# Exploring a minibinder's interface with a regulator of ribonuclease activity B domain

Target, from a regulator of ribonuclease activity B domain-containing protein: MEFPTDDNGQILAEMHQEGVDLNKSHTLDFFILFEKQADAEKFAKVISEDDLAPATKHQKCPDTGVFEVLVSIEMVPDHQLITDMENYLESIANPLNGYGDGWGILAE

Starting minibinder, 76 residues: QHLIPRPWVGTRRPSSDDPDARYRRAAFLDEDGRIRYYGRLVEVDGDRLRYSLYYYDDNNYYVPAGELTVPRSAFS

Backbone model:
């Protein structure tokens, strides 16, 4: 299977090599970081009201001082869909001083 | 109870040259395969990986759950 050469294409190639079936739906976890709790909470509220991403969790990590919102989406890990999802989440996070910190599938 | 650590495949950025980036985040599963804790890596000391443990309460708020140190081999 041929993959795009960008960062997401490399991640998908790695997943395929590790035996992840990319033709099936998986829970994809997108990690969005904030420096302020209030911004993370605003982001989480916006996403929780979105029909696309109903399962959202957020946390304060006292050891690092950053706040993480975990956005879990059931989807086929298609390169275009993942890239579009990252761009969408960042378009909401960036005005709140948030930024993406990658995505993944929990290993078996 | 016995906890099984699992990383996320793909969470590291491909351009990172940190060999420990793959351990930044972990889930710690019980024997039934349910996530009991999430972990963020707070210290690497040779073969030892120290995680700050947490879980989400019924309102999806963070609850700290102490620390756990595991050897790198626990992820295989």
């Amino acid at each position: 299977m041929e993959f795009p050469t960008d960062d997401n294409g490399q991640i998908l190639a790695e997943m395929h090599q590790e035996g992840v079936d990319l033709n099936k739906s998986h829970t994809l976890d997108f990690f969005i970081l904030f420096e302020k709790q209030a911004d993370a909470e605003k982001f989480a509220k916006v996403i929780s009201e979105d029909d696309l991403a109903p399962a959202t969790k957020h946390q304060k990590c006292p050891d690092t001082g950053v706040f993480e919102v975990l956005v879990s989406i059931e989807m086929v890990p298609d390169h275009q869909l993942i890239t579009d999802m990252e761009n969408y989440l960042e378009s909401i996070a960036n005005p709140l001083n948030g930024y993406g910190d990658g995505w993944g599938i929990l290993a078996e | 109870q016995h906890l099984i650590p699992r990383p996320w495949v793909g969470t590291r950025r491909p351009s990172s040259d940190d060999p420990d980036a793959r351990y930044r985040r972990a889930a710690f599963l019980d024997e039934d395969g349910r996530i009991r804790y999430y972990g963020r890596l707070v210290e690497v000391d040779g073969d030892r990986l120290r995680y700050s443990l947490y879980y989400y309460d019924d309102n999806n708020y963070y609850v700290p759950a102490g620390e756990l140190t595991v050897p790198r081999s626990a992820f295989s």

The site includes an exposed strand edge, target Trp103 to Ala107, which pairs with the binder's first strand and the loop after it. On the target, Phe31 and Leu106 offer nonpolar surface nearby, Asp29, Glu68 and Asp101 supply negative charge, and a helix presents Ile11, Glu14, Met15 and Glu18. The binder's later strands lie against target Lys57 to Asp63.

Every structure and binding outcome here is a computed prediction, with nothing measured. Each round mutates the current lead, the best design so far, and is compared with it.

## Round 1: Tyr56→Arg

Binder Tyr56, on the fourth strand, rests against target Lys57 and His58. What does arginine do in its place?

Result: Predicted binding is about the same, and the starting design remains the current lead. Arg56 loses His58 and puts its positive charge beside Lys57, apparently at little net cost.

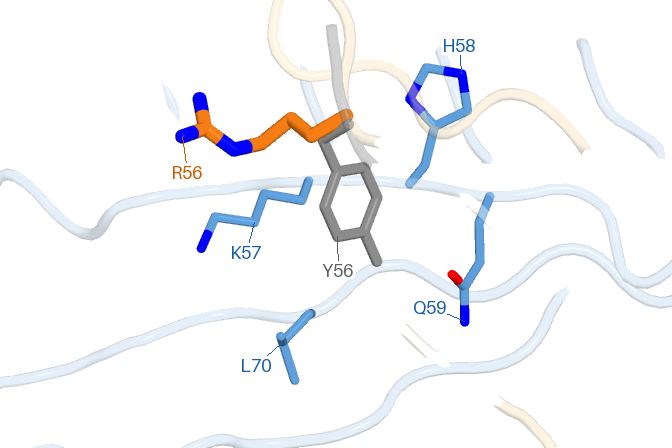
Tyr56→Arg near target Lys57, His58 and Gln59, with the old side chain gray, the new one orange and target residues blue. Dashes in these pictures mark polar contacts in a single prediction; some don't hold up in repeat predictions, and the text doesn't count them.

## Round 2: Thr11→Ile, Arg25→Pro and Arg40→Met

The binder's loop residue Thr11 makes a backbone hydrogen bond with target Trp103. In its sheet, Arg25 touches target Phe31 and forms salt bridges with Glu68 and Asp101, while Arg40 also pairs with Glu68. What if all three change?

Result: The combination is expected to hurt greatly and is dropped. The binder cannot be placed reliably. Lost charge pairs and a proline disrupting the second strand are plausible causes, though neither is isolated.

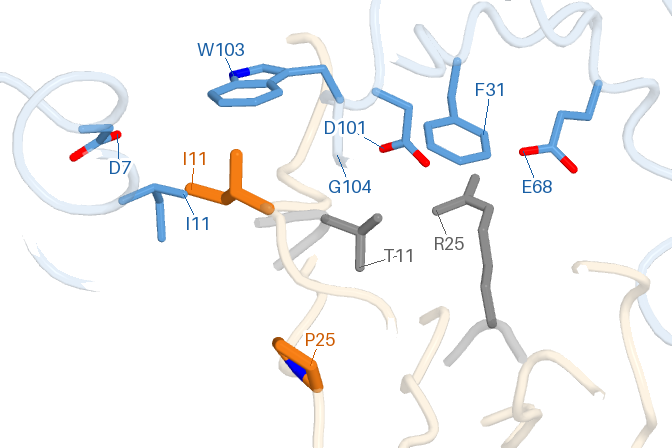
Thr11→Ile and Arg25→Pro with target Phe31, Glu68, Asp101 and Trp103.

## Round 3: Arg12→Tyr and Ala27→Ile

Binder Arg12 sits in a loop without a lasting target partner, and Ala27, on the second strand, touches target Leu106. How do tyrosine and isoleucine fare?

Result: This variant is expected to be a weaker binder and is set aside. Its position on the target is uncertain, so contacts cannot explain the decline.

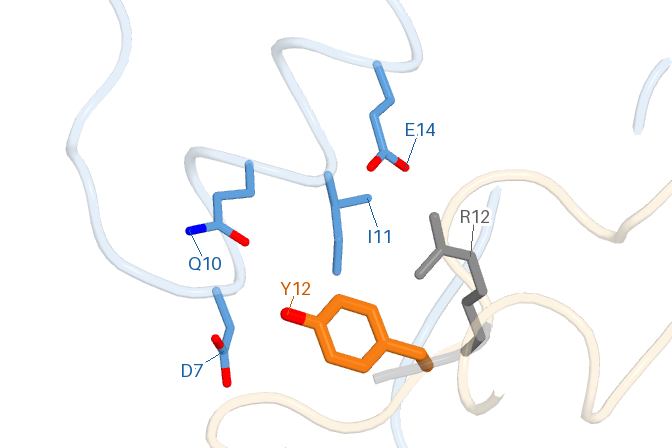
Arg12→Tyr near target Asp7, Gln10, Ile11 and Glu14.

## Round 4: Ala27→Val

Binder Ala27 offers target Leu106 only a methyl group. Does a larger, branched valine matter?

Result: The predicted effect is neutral, so alanine stays. Val27 still meets Leu106, but binder Ile35 no longer does, suggesting that the bulk merely redistributes packing.

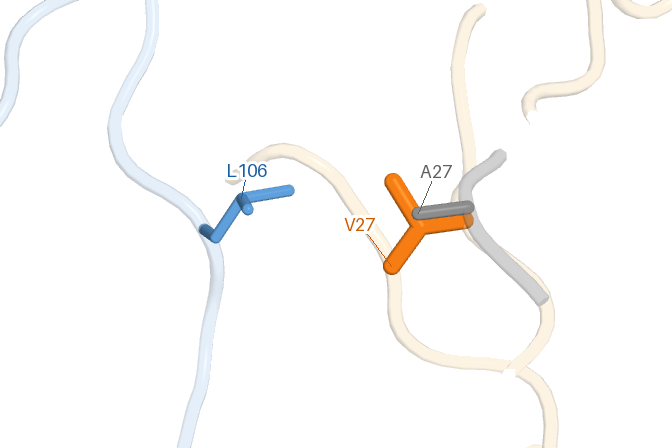
Ala27→Val beside target Leu106.

## Round 5: Arg6→Leu, Ile35→Val and Asn60→His

Binder Arg6, on the first strand, touches target Glu108, and loop residue Ile35 touches target Leu106. On the fifth strand, Asn60 hydrogen-bonds to the backbone of target Thr56 and lies against Lys57. What follows from replacing them together?

Result: The mutations are predicted to diminish binding and are not kept. No dependable bound arrangement emerges, leaving the cause open.

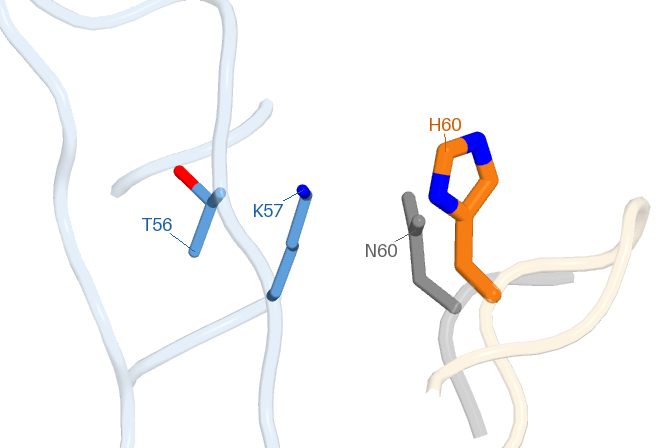
Asn60→His near target Thr56 and Lys57, with the variant overlaid on the earlier design's pose.

## Round 6: Thr11→Ser and Arg13→Lys

In the loop after the binder's first strand, Thr11 holds target Trp103 through its backbone, while Arg13 has no consistent partner. What comes of two conservative swaps?

Result: The pair is expected to help, and the variant becomes the current lead. Ser11 preserves the backbone bond, and Lys13 forms a salt bridge with target Asp101. That bridge may contribute, but the mutations are not tested apart here.

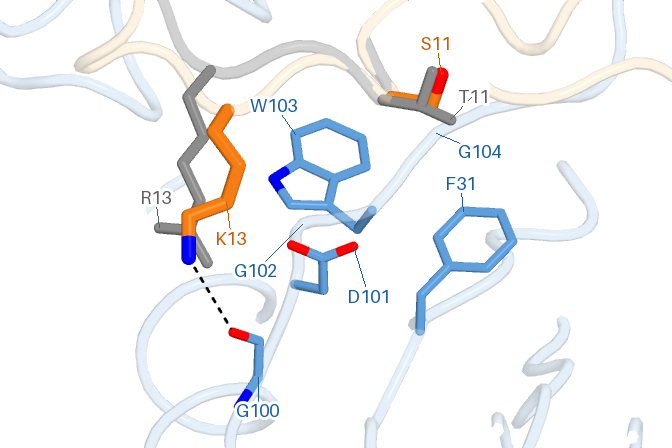
Thr11→Ser and Arg13→Lys with target Phe31, Asp101 and Trp103.

## Round 7: Trp8→Tyr and Lys13→Arg

Binder Trp8, on the first strand, hydrogen-bonds to target Asp29 and nestles against it, Phe31 and Gly104 to Leu106. Binder Lys13 pairs with target Asp101. How does a smaller ring do alongside a return to arginine?

Result: The predicted effect is negative, and the current lead stands. Tyr8 keeps tryptophan's partners, while Arg13 pairs with target Glu14 instead of Asp101. Either the reduced ring area or the shifted bridge could be responsible.

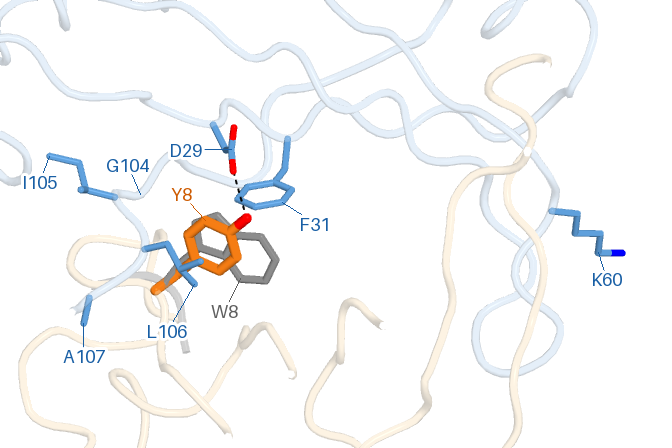
Trp8→Tyr among target Asp29, Phe31 and Gly104 to Ala107.

## Round 8: Trp8→Tyr and Gly10→Leu

Binder Trp8 lies by target Asp29 and Phe31. Further along the strand, Gly10 only grazes target Ile11, Met15, Trp103 and Gly104. What if tyrosine arrives together with a leucine there?

Result: Binding is expected to stay about level, and neither mutation is adopted. Leu10 reaches Phe31, and binder Ser11 adds packing and a hydrogen bond with Trp103. These gains may offset a cost of the smaller ring.

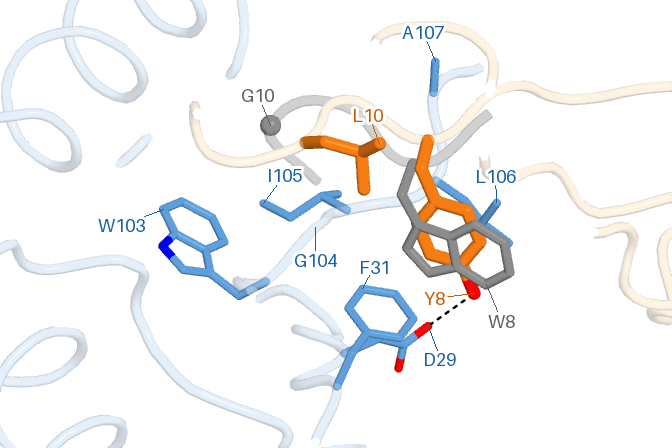
Trp8→Tyr and Gly10→Leu with target Asp29, Phe31 and Trp103 to Ala107.

## Round 9: Val9→Leu and Ser52→Glu

Binder Val9 pairs its backbone with target Ile105 and touches Met15, Glu18 and Ala107. On the fourth strand, Ser52 hydrogen-bonds to target Asp63. What do longer side chains bring?

Result: Together they are predicted to boost binding, and both enter the current lead. The contacts do not readily explain this: Leu9 keeps valine's partners except Glu18, and Glu52 brings negative charge near Asp63. Leucine may simply fill the space by Met15 more fully.

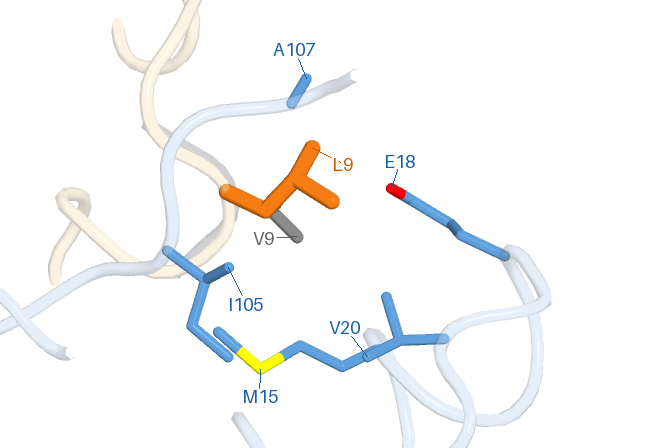
Val9→Leu among target Met15, Glu18, Val20, Ile105 and Ala107.

## Round 10: Trp8→Tyr

Binder Trp8 still bonds to target Asp29 and covers Phe31 and Gly104 to Leu106. What does tyrosine do on its own?

Result: It is expected to hurt, so the current lead keeps tryptophan. Tyr8 has the same partners but probably covers them less fully. Elsewhere, binder Pro14 leaves the target helix, while binder Arg22 gains a salt bridge with target Glu18.

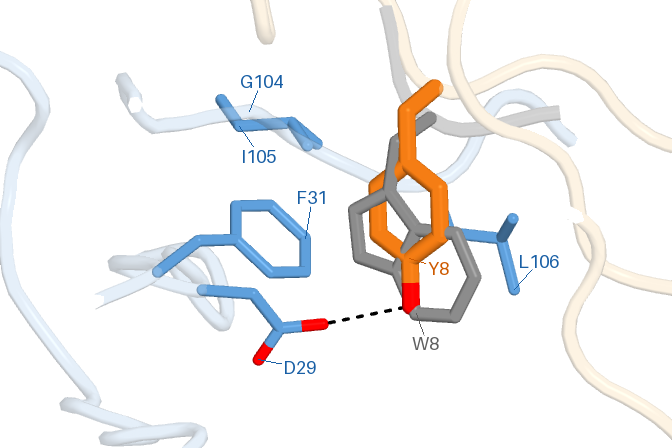
Trp8→Tyr beside target Asp29, Phe31 and Gly104 to Leu106.

## Round 11: Pro7→Arg, Trp8→Tyr and Gly10→Leu

Binder Pro7 rests on target Ala107 and shares a backbone hydrogen bond with it. Trp8 spans target Asp29 and Phe31, and Gly10 has no side chain to offer. How does this reworked first strand perform?

Result: The variant is expected to be a stronger binder and takes over as the current lead. Arg7 retains the backbone bond and adds a salt bridge with target Glu18. Tyr8 holds Asp29 but gives up Phe31, which Leu10 now covers, and binder Ser11 engages target Trp103 more closely. The new charge pair and packing plausibly outweigh a tyrosine that is unfavorable alone.

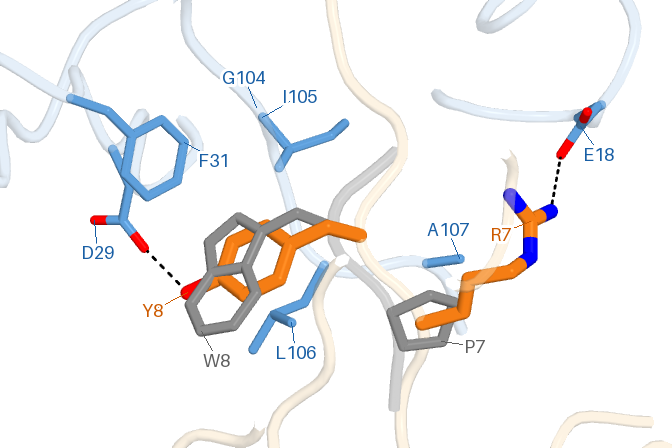
Trp8→Tyr and Pro7→Arg with target Glu18, Asp29, Phe31 and Ala107.

## Round 12: Lys13→Arg

In the current lead's model, binder Lys13 has no persistent contact with the target. Does arginine change the picture?

Result: Little difference in binding is predicted, and lysine stays. Arg13 finds no regular partner either, which fits an exchange of one free positive side chain for another.

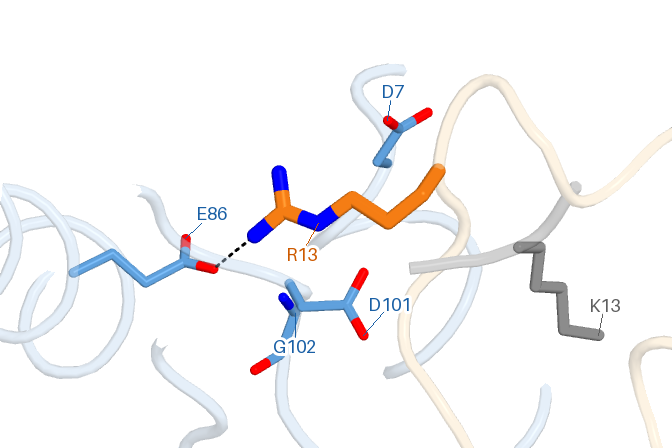
Lys13→Arg near target Asp7, Glu86 and Asp101, with the old binder overlaid on the new pose.

## Round 13: Leu9→Tyr

Binder Leu9 now sits among target Met15, Glu18, Ile105 and Ala107, its backbone bonded to Ile105. What happens with an aromatic ring here?

Result: The predicted effect is positive, and Tyr9 joins the current lead. It keeps the backbone bond, extends to target Ile11, Glu14 and Val20, and hydrogen-bonds to Glu18, although binder Leu10 loses touch with target Phe31. A broad ring with a polar tip seems to suit this partly nonpolar, partly acidic helix face.

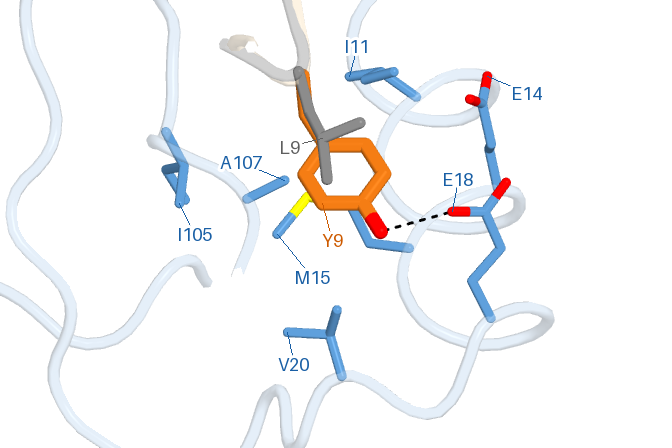
Leu9→Tyr among target Ile11, Glu14, Met15, Glu18 and Val20.

## Round 14: Lys13→Arg

With Tyr9 in place, binder Lys13 forms a salt bridge with target Glu14. How does arginine compare in this setting?

Result: The swap is expected neither to help nor to hurt, and it is not retained. Arg13 loses the bridge and only brushes target Asp7, Gly100 and Asp101, suggesting that this loop's charge pair contributes little.

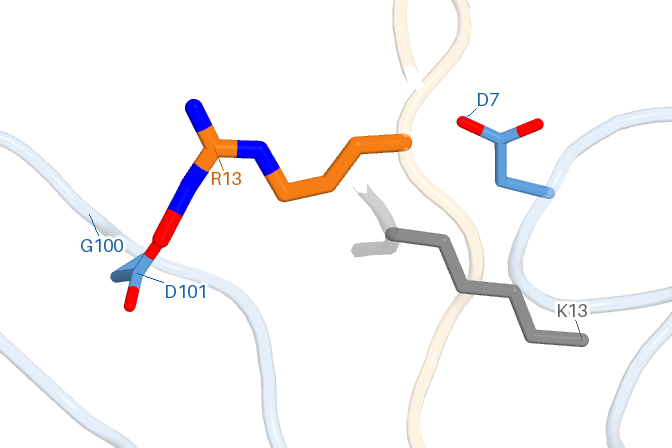
Lys13→Arg near target Asp7, Gly100 and Asp101, with the old binder superimposed on the new pose.

## Round 15: Arg25→Tyr

Binder Arg25 lies on target Phe31 while pairing with Glu68 and Asp101. What does tyrosine make of this spot?

Result: The mutation is predicted to diminish binding sharply and is rejected. Tyr25 still touches Phe31 and hydrogen-bonds to Asp101, but the salt bridges disappear, and binder Tyr61 loses target Glu41. This acidic patch appears to need a positive charge, consistent with the proline variant in round 2.

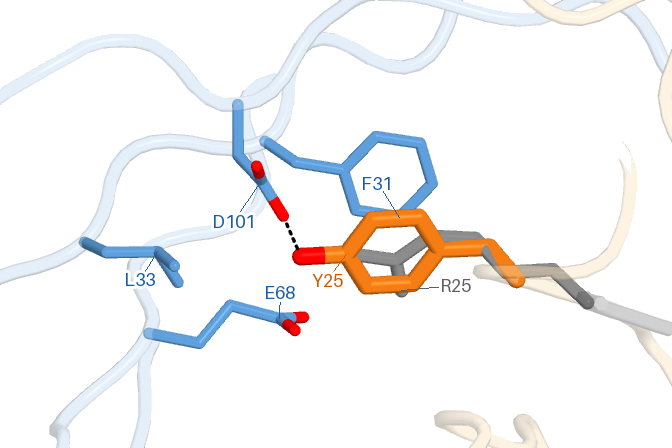
Arg25→Tyr with target Phe31, Leu33, Glu68 and Asp101.

## Round 16: Tyr9→Val, Ala27→Leu and Tyr56→Glu

Binder Tyr9 spreads across the target helix, Ala27 meets target Leu106, and Tyr56 now contacts target His58, Gln59 and Leu70. What is the effect of exchanging all three?

Result: A much weaker binder is expected, so the current lead is unchanged. Of the helix residues, Val9 reaches only Met15. Leu27 keeps Leu106, and Glu56 trades packing for a salt bridge with target Lys60. Given round 13, losing Tyr9 probably explains part of the drop.

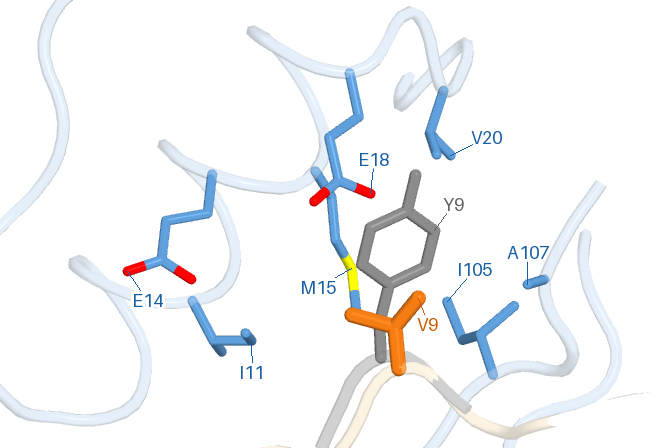
Tyr9→Val among target Ile11, Glu14, Met15, Glu18 and Val20.

## Round 17: Tyr8→His, Arg40→Tyr and Glu52→Asn

Binder Tyr8 both hydrogen-bonds to and presses against target Asp29. Arg40, on the third strand, now lacks a stable partner, and Glu52 sits near the like-charged target Asp63. How do the replacements fare?

Result: The predicted effect is strongly negative, and none is kept. Tyr40 and Asn52 both touch Asp63, the latter with a hydrogen bond. His8 still bonds to Asp29 but no longer packs against it. Its smaller ring may be the problem, though the contacts hardly account for so large a loss.

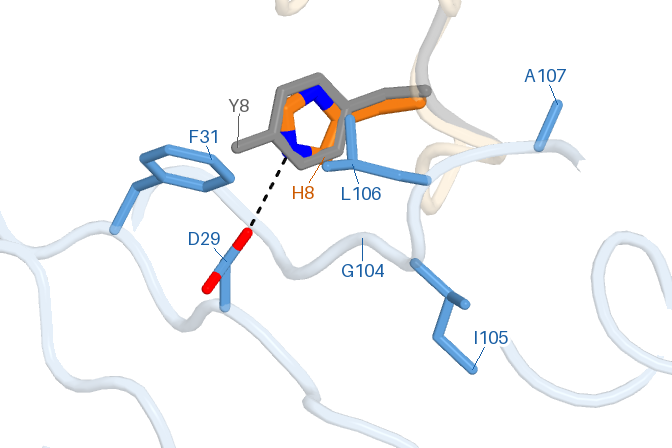
Tyr8→His beside target Asp29, Phe31 and Gly104 to Ala107.

## Round 18: Arg6→Lys, Tyr8→Leu and Tyr9→Phe

Binder Arg6 lies along target Leu106 and Glu108, while Tyr8 and Tyr9 hydrogen-bond to target Asp29 and Glu18, respectively. What if lysine comes in and both hydroxyls go?

Result: These mutations are expected to hurt badly and are discarded. Lys6 makes only glancing contact, and Leu8 touches just Leu106. Phe9 preserves the helix packing without the bond to Glu18. Position 8 changes most and is a likely contributor, but the blame cannot be divided.

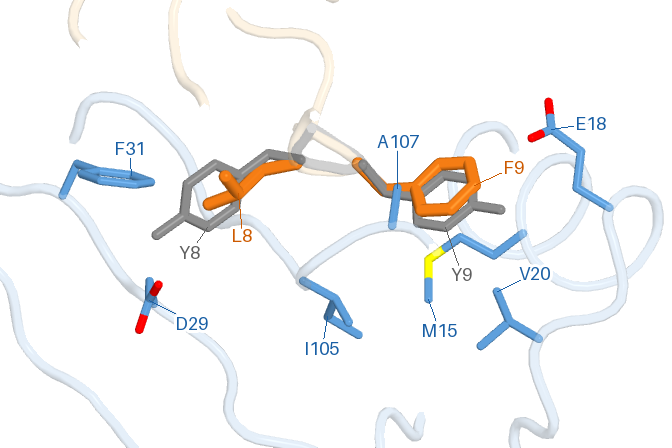
Tyr9→Phe and Tyr8→Leu with target Met15, Glu18, Asp29 and Phe31.

## Round 19: Tyr8→Leu and Arg34→Ser

Binder Tyr8 links target Asp29 with Gly104 to Leu106, whereas loop residue Arg34 makes no sustained target contact. What do leucine and serine do?

Result: Predicted binding falls steeply, and the current lead holds. Leu8 loses Asp29 and Gly104, and binder Arg24 loses its bridge to target Asp101. Ser34 also lacks a partner, so removing Tyr8's ring and hydrogen bond is the likelier cause.

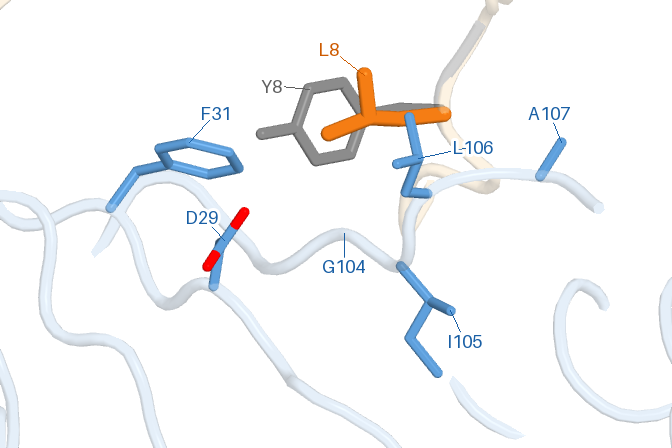
Tyr8→Leu beside target Asp29, Phe31 and Gly104 to Ala107.

## The final design and what the target wants

The best design is the one from round 13, expected to be a far stronger binder than the start and modelled with a confident interface. It carries Pro7→Arg, Trp8→Tyr, Val9→Tyr, Gly10→Leu, Thr11→Ser, Arg13→Lys and Ser52→Glu.

Final sequence: QHLIPRRYYLSRKPSSDDPDARYRRAAFLDEDGRIRYYGRLVEVDGDRLRYELYYYDDNNYYVPAGELTVPRSAFS

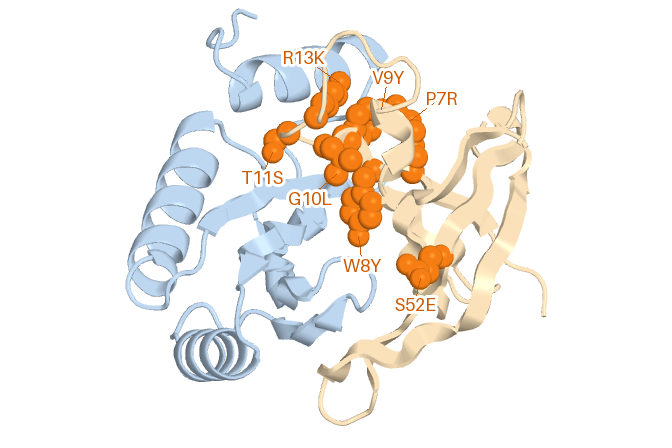
The whole final complex, with the target pale blue, the binder pale orange and side chains that differ from the start as orange spheres.

The predictions favor a binder whose backbone at positions 7, 9 and 11 pairs with target Ala107, Ile105 and Trp103. Position 8 does best with a large aromatic side chain that hydrogen-bonds to target Asp29: tryptophan, or tyrosine accompanied by Arg7 and Leu10. Position 9 favors tyrosine, which covers the target helix and bonds to Glu18. Position 25 favors arginine, lying on target Phe31 and pairing with Glu68 and Asp101. Binder Arg7, Leu10, Ser11 and Glu52 have support only as parts of combinations.

The predictions argue against removing the positive charge at binder position 25, and every combination with leucine or histidine at 8, or with Tyr9 replaced, fares far worse. Valine is tolerated at 27, but larger side chains there appear only in variants predicted to be weaker. There is more freedom at 13, where lysine and arginine are comparable, and at 56, where the starting design accepts arginine.